# Side-chain swaps in a minibinder against a PadR family regulator

Let's begin with the surface that the binder covered. The target was a PadR family transcriptional regulator from Actinomycetota, and the site ran from a helical patch, across strands bearing tryptophan, arginine and tyrosine, to a loop containing prolines and arginines. A 74-residue minibinder met this surface with its second and third helices.

Here is the target: MTIATRLVLGVLMSDFGAEWYGSQIGKVAGLPSGTVHPILARLERVGWLESSWEDIDPSREGRPARRYYRLTESGGRQAQQALTSARRPQSGFAVMPKEGLS

And here is the starting binder: MVRRFERLTDEFERTGGTARAHEALMILFNALYTLWEKLDGRHAALKARIGRALTRFWPVAIPFEREMRRRAAQ

Predicted structure:
């Protein structure tokens, strides 16, 4: 799993059930749009994400409908596993064991 | 990028599309949407062209997406 993919998943995991536009994900993850959109496509292809059209009238809103993304139920589970497995243990505070002297 | 998106959208509409073509068009759609949001009055003609292309794609994509959902439910 690339660092960029981890960042995208971190954003999606931060608010379960939330729907995101790709530009929002890129802004929060600190990634350019050229990096984000292929990642979203790959995650959707493997079933971790699903997407749908924004429910607006483009002429009334003065803009095209956006495509928004959300984690699938299985995608949330798999993303959590992947992010947990990729993390380094926080063990830098280990002290010398004194048990050998007693 | 907008010209390629327009041509691929035309082809998608004529052929009924494929999952691969839909994926490619969605990547382009999102990239063009990002550009559309950034363009200002100095590029008004380009912004209008991109906006029309993005708005057109929605109804072109819906029949394919509905069919794929229908097949997945079976």
């Amino acid at each position: 799993m690339t660092i960029a993919t981890r960042l995208v998943l971190g954003v999606l995991m931060s608010d379960f059930g939330a729907e995101w536009y790709g530009s929002q994900i890129g802004k929060v993850a600190g990634l350019p749009s050229g990096t984000v959109h292929p990642i979203l496509a790959r995650l959707e292809r493997v079933g971790w994400l699903e997407s749908s059209w924004e429910d607006i009238d483009p002429s009334r809103e003065g803009r095209p409908a956006r495509r928004y993304y959300r984690l699938t139920e299985s995608g949330g589970r798999q993303a959590q596993q992947a992010l947990t497995s990729a993390r380094r243990p926080q063990s830098g505070f280990a002290v010398m064991p004194k048990e050998g002297l007693s | 990028m907008v010209r390629r998106f327009e041509r691929l959208t035309d082809e998608f509409e004529r052929t009924g599309g494929t999952a691969r073509a839909h994926e490619a068009l969605m990547i382009l759609f999102n990239a063009l949407y990002t550009l559309w949001e950034k363009l200002d009055g100095r590029h008004a003609a380009l912004k209008a062209r991109i906006g029309r292309a993005l708005t057109r794609f929605w109804p072109v994509a819906i029949p394919f997406e509905r069919e794929m959902r229908r097949r997945a439910a079976q």

Nobody made or assayed these binders, so every structure and outcome is a computed prediction. Each design was built from the best one so far, which I'll call the incumbent, and compared with it.

## p.His22Tyr

The first design, p.His22Tyr, underperformed the starting binder in silico. In helix 2, histidine had only grazed the target's Arg67, whereas tyrosine hydrogen-bonded to it. That added bond left the decline unexplained, and His22 stayed.

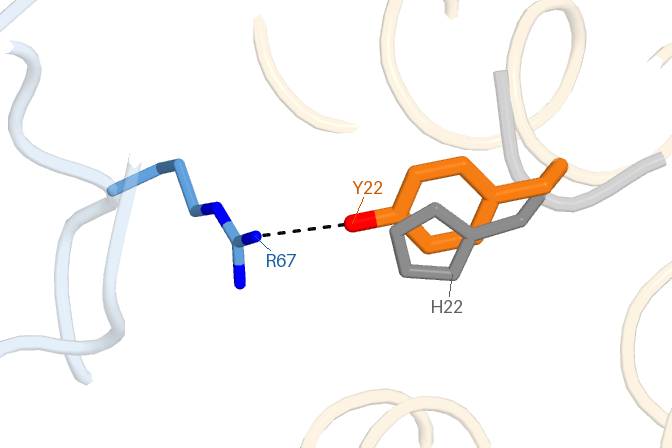
The p.His22Tyr swap beside target Arg67, with the old side chain gray, the new one orange and the target blue. In every panel, a dashed line is a polar contact in that particular model; the discussion ignores those that don't recur across predictions.

## p.Glu37Tyr

With p.Glu37Tyr, the binder underperformed by a wide margin in silico. This helix 2 glutamate had formed a salt bridge with Arg66 in the target's loop. A bulky, neutral tyrosine could not supply that charge pairing, and the binder could no longer be placed reliably.

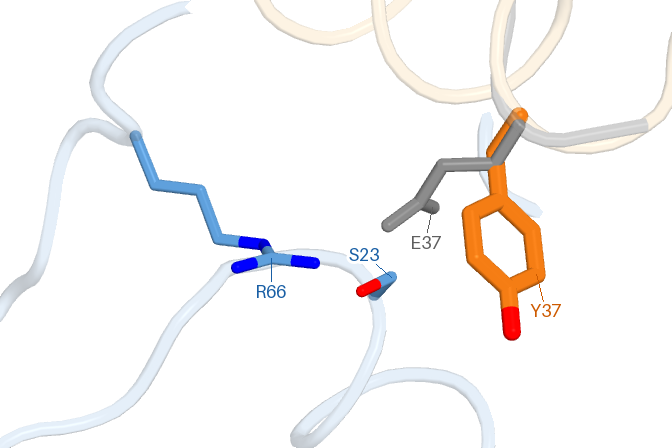
The p.Glu37Tyr variant laid onto the earlier pose, near target Ser23 and Arg66.

## p.Glu37Gln

Next came p.Glu37Gln, which also heavily underperformed in silico. Glutamine kept nearly the shape of glutamate, yet the binder's placement was again uncertain. Together, these swaps suggested that the negative charge facing target Arg66 mattered, and Glu37 remained.

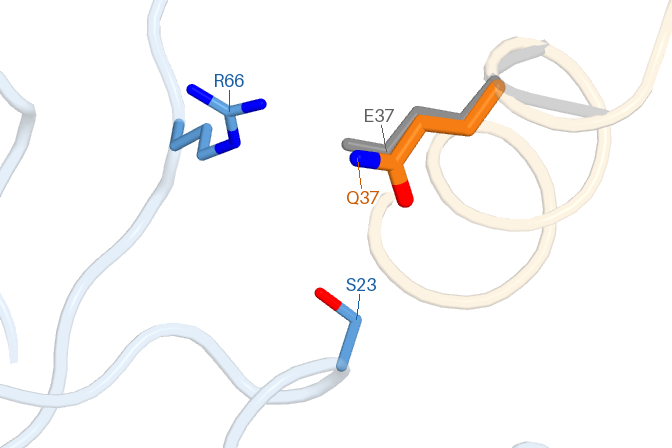
The p.Glu37Gln variant laid onto the earlier pose, with target Ser23 and Arg66.

## p.Thr34Asp

The swap p.Thr34Asp greatly outperformed the start in silico and gave us a new incumbent. Threonine, in helix 2, had rested against target Ser33; aspartate instead hydrogen-bonded to target His37. Binder Ile27 also settled against that histidine, while binder Thr55 lost its packing with target Pro58. A short carboxylate, being a good hydrogen-bond acceptor, plausibly suited this polar patch.

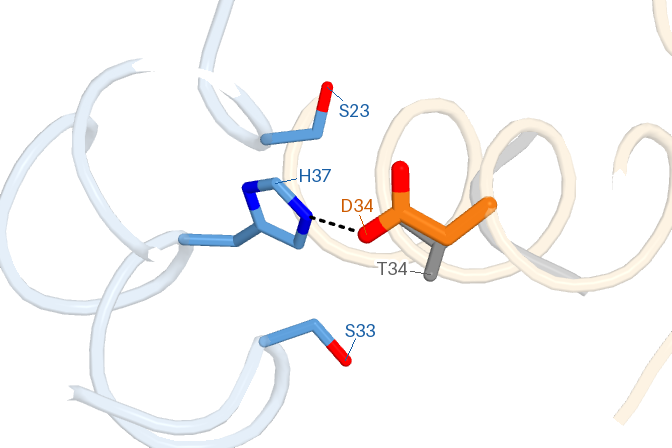
The p.Thr34Asp swap among target Ser23, Ser33 and His37.

## p.Ala31Ser, p.Lys38Glu, p.Gly51Ala and p.Thr55Asp

Combining p.Ala31Ser, p.Lys38Glu, p.Gly51Ala and p.Thr55Asp outperformed the incumbent in silico, and all four were carried forward. In helix 3, Asp55 packed against target Pro64, which threonine had only brushed. Binder positions 31 and 51 stayed at the fringe of the interface, and 38 had no lasting contact. Binder Asp34 also gained a hydrogen bond to target Ser33. Alanine generally favors helices more than glycine does, but no single swap could be credited.

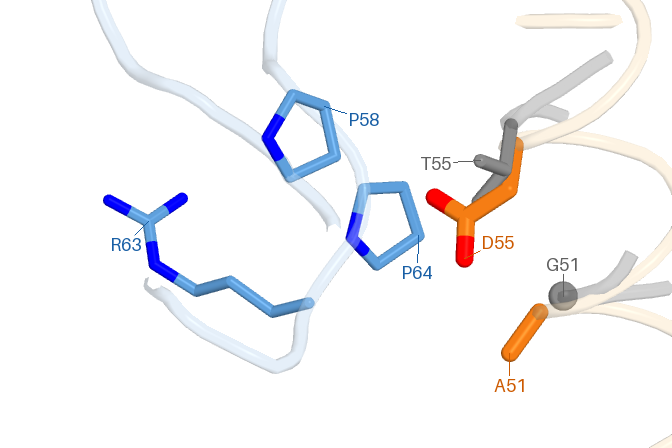
The p.Thr55Asp and p.Gly51Ala swaps near target Pro58, Arg63 and Pro64.

## p.Glu23Trp

In silico, p.Glu23Trp underperformed the incumbent. Tryptophan preserved this helix 2 position's packing against target Ala41 but gave up the salt bridge to target Arg45. The larger ring apparently did not compensate for the missing charge.

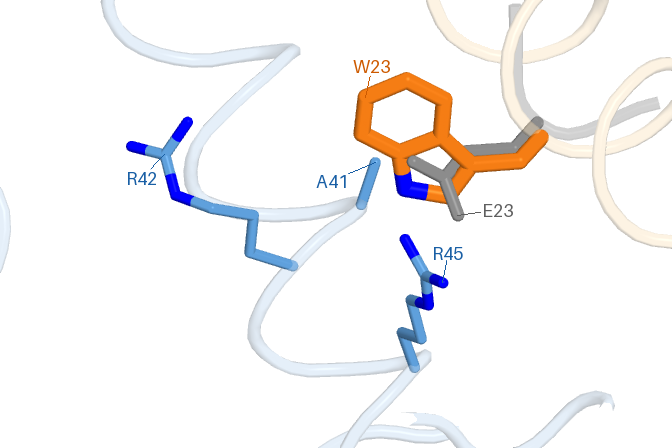
The p.Glu23Trp swap facing target Ala41, Arg42 and Arg45.

## p.Leu54Arg

The p.Leu54Arg design underperformed severely in silico. Leucine in helix 3 had lain against target Pro64, and with arginine no dependable arrangement emerged. A positive charge was probably ill suited to a nonpolar contact on a loop already carrying arginines.

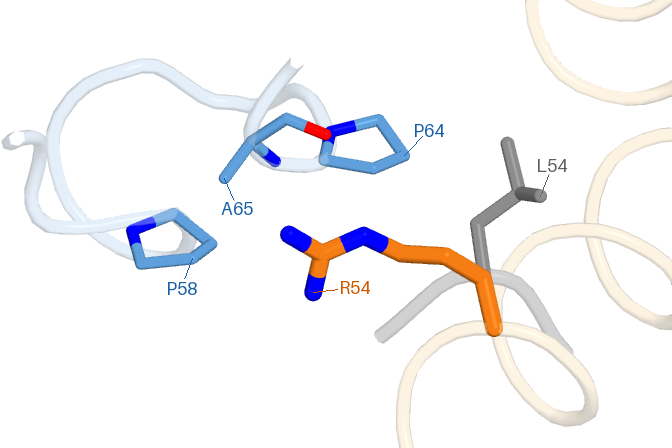
The p.Leu54Arg swap with target Pro58, Pro64 and Ala65.

## p.Ile27Ala, p.Asn30Asp, p.Ser31Gln and p.Leu54Phe

Together, p.Ile27Ala, p.Asn30Asp, p.Ser31Gln and p.Leu54Phe underperformed in silico. Binder Ile27 had covered target His37, Pro38 and Ala41; alanine moved to target Ser33, to which binder Gln31 also hydrogen-bonded. Binder Asp30 traded asparagine's hydrogen bond with target Tyr69 for bonds to target Ser23 and His37 and a salt bridge to target Arg66. Phenylalanine kept leucine's contact with target Pro64.

Meanwhile, binder Asp34 lost its hydrogen bonds and paired with target Lys27. Helix 2 seemed to have shifted, and the many new polar contacts brought no net benefit. None of these swaps was kept.

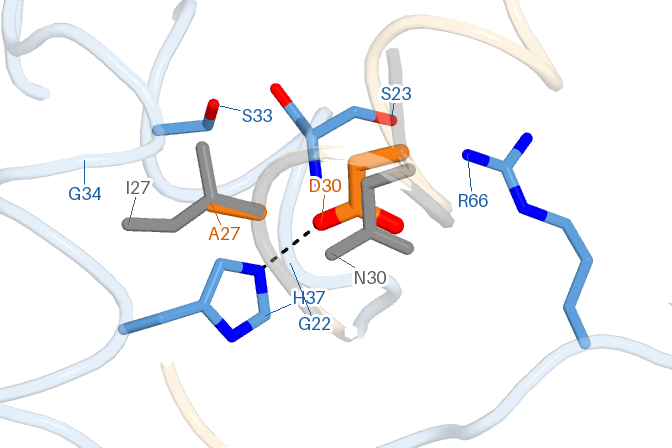
The p.Asn30Asp and p.Ile27Ala swaps near target Ser23, Ser33, His37 and Arg66, with the old binder laid onto the new pose.

## p.Trp58Arg

With p.Trp58Arg, the design outperformed the incumbent by a wide margin in silico and replaced it. In helix 3, tryptophan had packed against target Trp53, Pro58 and Ala65. Arginine still lay against target Trp53 and Ala65, and added hydrogen bonds to the backbone of target Glu54 and Ile56, while binder Asp55 picked up target Pro58. Arginine likely did two jobs here, packing with its long stem and reaching the loop's carbonyls with its tip.

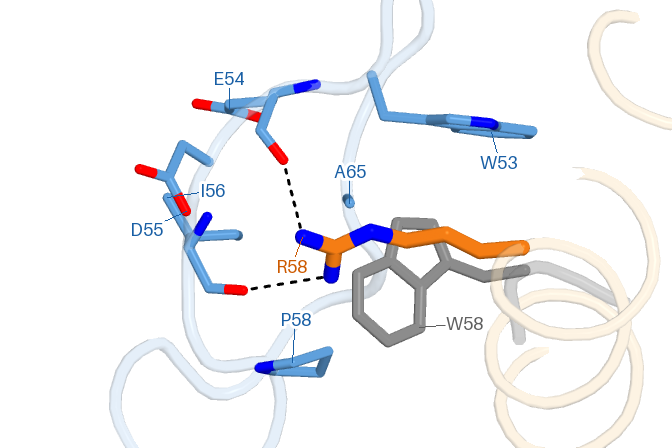
The p.Trp58Arg swap beside target Trp53, Glu54, Ile56, Pro58 and Ala65.

## p.Ala24Lys, p.Ser31Ala, p.Asp34Thr and p.Asp55Thr

The set p.Ala24Lys, p.Ser31Ala, p.Asp34Thr and p.Asp55Thr greatly underperformed in silico. Contacts at binder positions 24, 31 and 55 hardly changed. However, Thr34 lacked aspartate's hydrogen bonds to target Ser33 and His37, and binder Asn30 lost its backbone bond to that histidine. Removing Asp34 was the likeliest cause, given the earlier single swap there, although this design did not isolate it.

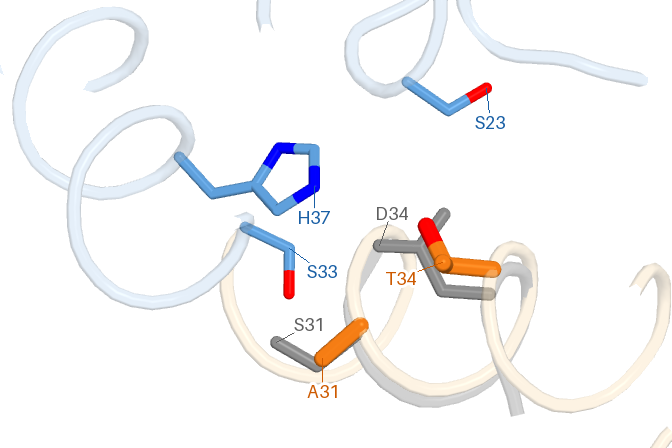
The p.Asp34Thr and p.Ser31Ala swaps with target Ser23, Ser33 and His37.

## p.Leu54Trp

Then came p.Leu54Trp, which underperformed sharply in silico. Tryptophan met target Pro64 as leucine had, but binder Asp55 lost its packing on target Pro58, and binder Arg58 lost its bond to the backbone of target Ile56. The extra bulk may have disturbed how its neighbors fitted the loop.

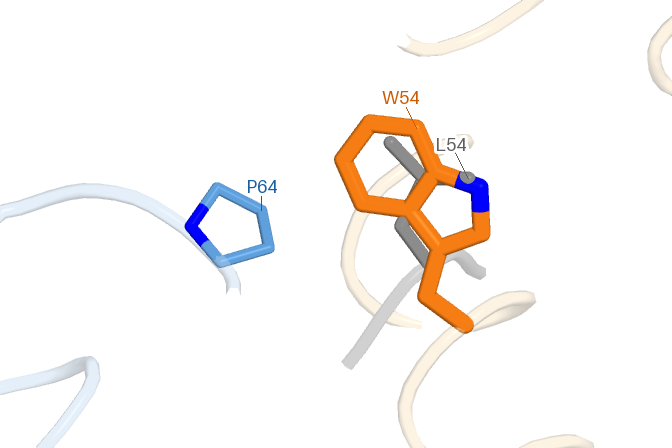
The p.Leu54Trp swap at target Pro64.

## p.Phe29His

The p.Phe29His design roughly matched the incumbent in silico. Either ring at this helix 2 position leaned on target Trp53, suggesting that a more polar flat side chain could serve too. With nothing gained, Phe29 stayed.

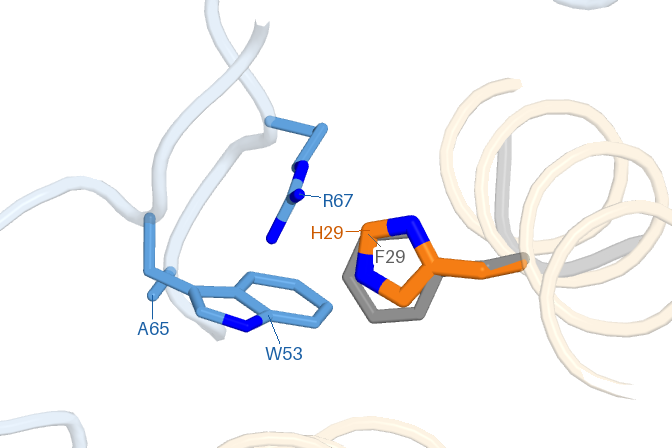
The p.Phe29His swap near target Trp53, Ala65 and Arg67.

## p.Ala19Tyr, p.Ser31Leu, p.Asp34Ser and p.Ala72Arg

A design bearing p.Ala19Tyr, p.Ser31Leu, p.Asp34Ser and p.Ala72Arg underperformed in silico. Binder positions 19 and 72 made no persistent contact before or after. Leu31 added packing against target Ser33 and His37, but Ser34 lacked aspartate's hydrogen bonds to them, and binder Asn30 again lost its backbone bond. The new packing may have been too little to offset those losses.

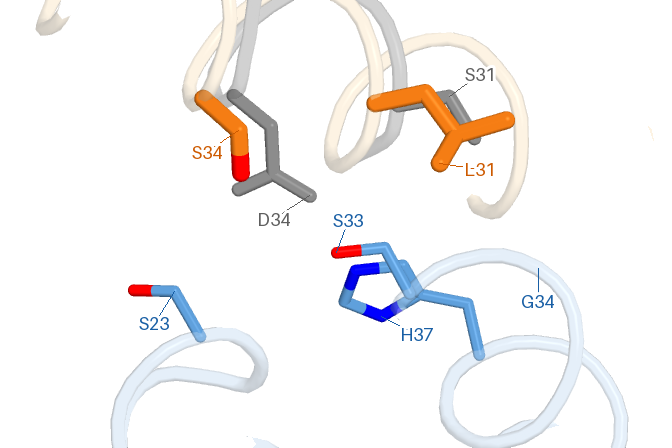
The p.Asp34Ser and p.Ser31Leu swaps beside target Ser23, Ser33, Gly34 and His37.

## p.Arg58Asn

In silico, the p.Arg58Asn design underperformed. Asparagine retained contact with target Trp53, but lost the packing on target Ala65 and the bonds to the loop's backbone. Although it can donate hydrogen bonds, it was presumably too short to reach.

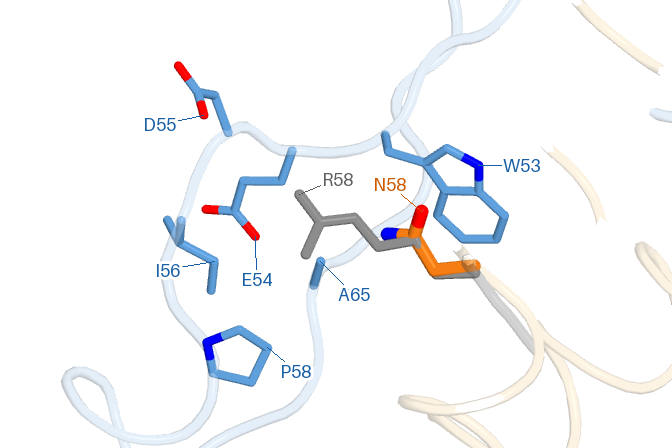
The p.Arg58Asn swap with target Trp53, Glu54, Ile56 and Ala65.

## p.Ile27Leu

The swap p.Ile27Leu came out about level with the incumbent in silico and was not kept. Leucine held on to target His37 and Pro38 while giving up target Ala41, so this helix 2 position seemed to tolerate a change in hydrophobic shape.

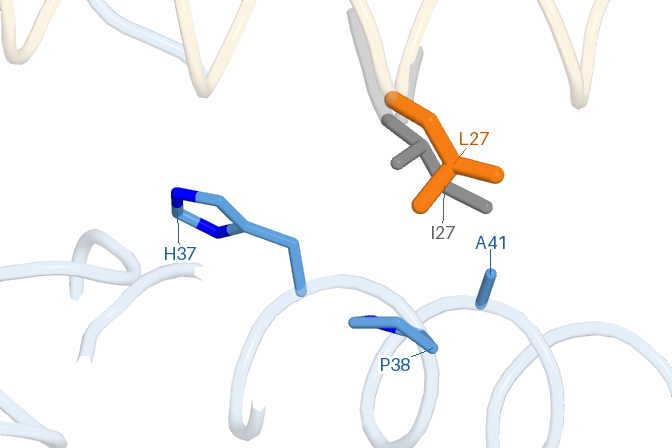
The p.Ile27Leu swap facing target His37, Pro38 and Ala41.

## p.Met26Phe

With p.Met26Phe, the binder heavily underperformed in silico. Both side chains reached from helix 2 to target Trp53 and Arg67, so the contacts offered no explanation. Perhaps flexible methionine fitted there more comfortably than a rigid ring.

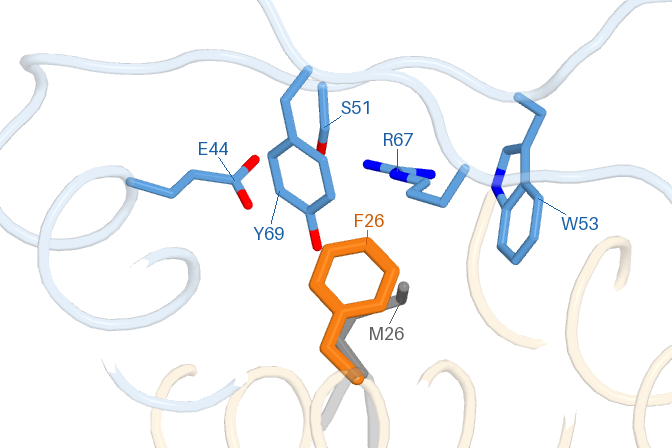
The p.Met26Phe swap among target Glu44, Ser51, Trp53, Arg67 and Tyr69.

## p.Glu65Leu

The p.Glu65Leu design underperformed by a large margin in silico. From helix 3, glutamate had hydrogen-bonded to target Trp53 and formed a salt bridge with target Arg67. Leucine could do neither, which probably explained the drop. New contacts, from binder Phe29 to target Arg67 and from binder Arg69 to target Glu50, did not rescue it.

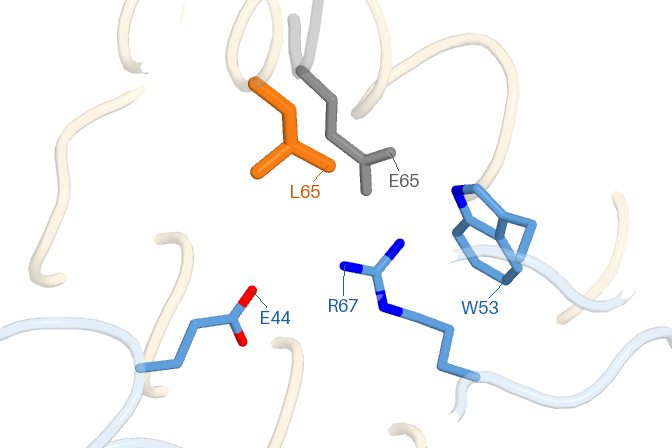
The p.Glu65Leu swap near target Glu44, Trp53 and Arg67.

## p.Met26Trp, p.Asn30Val, p.Trp36Tyr and p.Arg58Lys

Made together, p.Met26Trp, p.Asn30Val, p.Trp36Tyr and p.Arg58Lys underperformed severely in silico. The original residues had spanned the site, including binder Asn30 at target His37 and Tyr69, and binder Trp36 at target Arg63 and Pro64. The variant had no trustworthy placement, and no individual swap could be blamed.

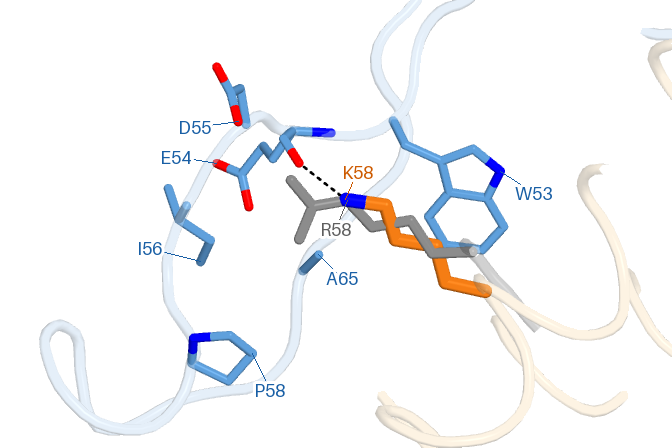
The p.Arg58Lys swap beside target Trp53, Glu54, Ile56 and Ala65.

## What this target wanted from a binder

The best design overall was the one that introduced p.Trp58Arg, on top of p.Thr34Asp, p.Ala31Ser, p.Lys38Glu, p.Gly51Ala and p.Thr55Asp. It far outperformed the start in silico, and its interface was predicted with confidence.

Here is its sequence: MVRRFERLTDEFERTGGTARAHEALMILFNSLYDLWEELDGRHAALKARIARALDRFRPVAIPFEREMRRRAAQ

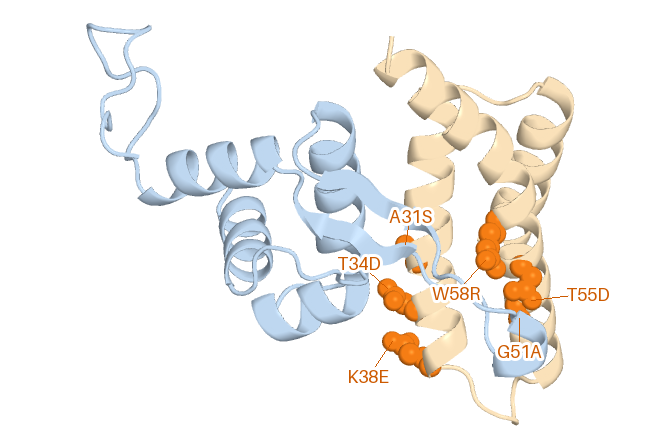
The whole final complex, with the target pale blue, the binder pale orange and the side chains that differ from the start as orange spheres.

So what should you take away? The predictions favored aspartate at binder position 34, bonding to target Ser33 and His37, and arginine at binder position 58, long enough to reach the loop's backbone. They also favored binder glutamates at 23, 37 and 65, opposite target Arg45, Arg66 and Arg67 respectively.

For packing, they preferred the binder's Met26 and Leu54, while accepting isoleucine or leucine at 27 and phenylalanine or histidine at 29. Binder Asn30, Tyr33, Trp36, Asp55, Phe57 and Ile62 completed the modelled interface, although none was varied alone. Finally, the predictions argued against neutralizing those glutamates, shortening Arg58, putting an aromatic ring at 26, or placing arginine or tryptophan at 54.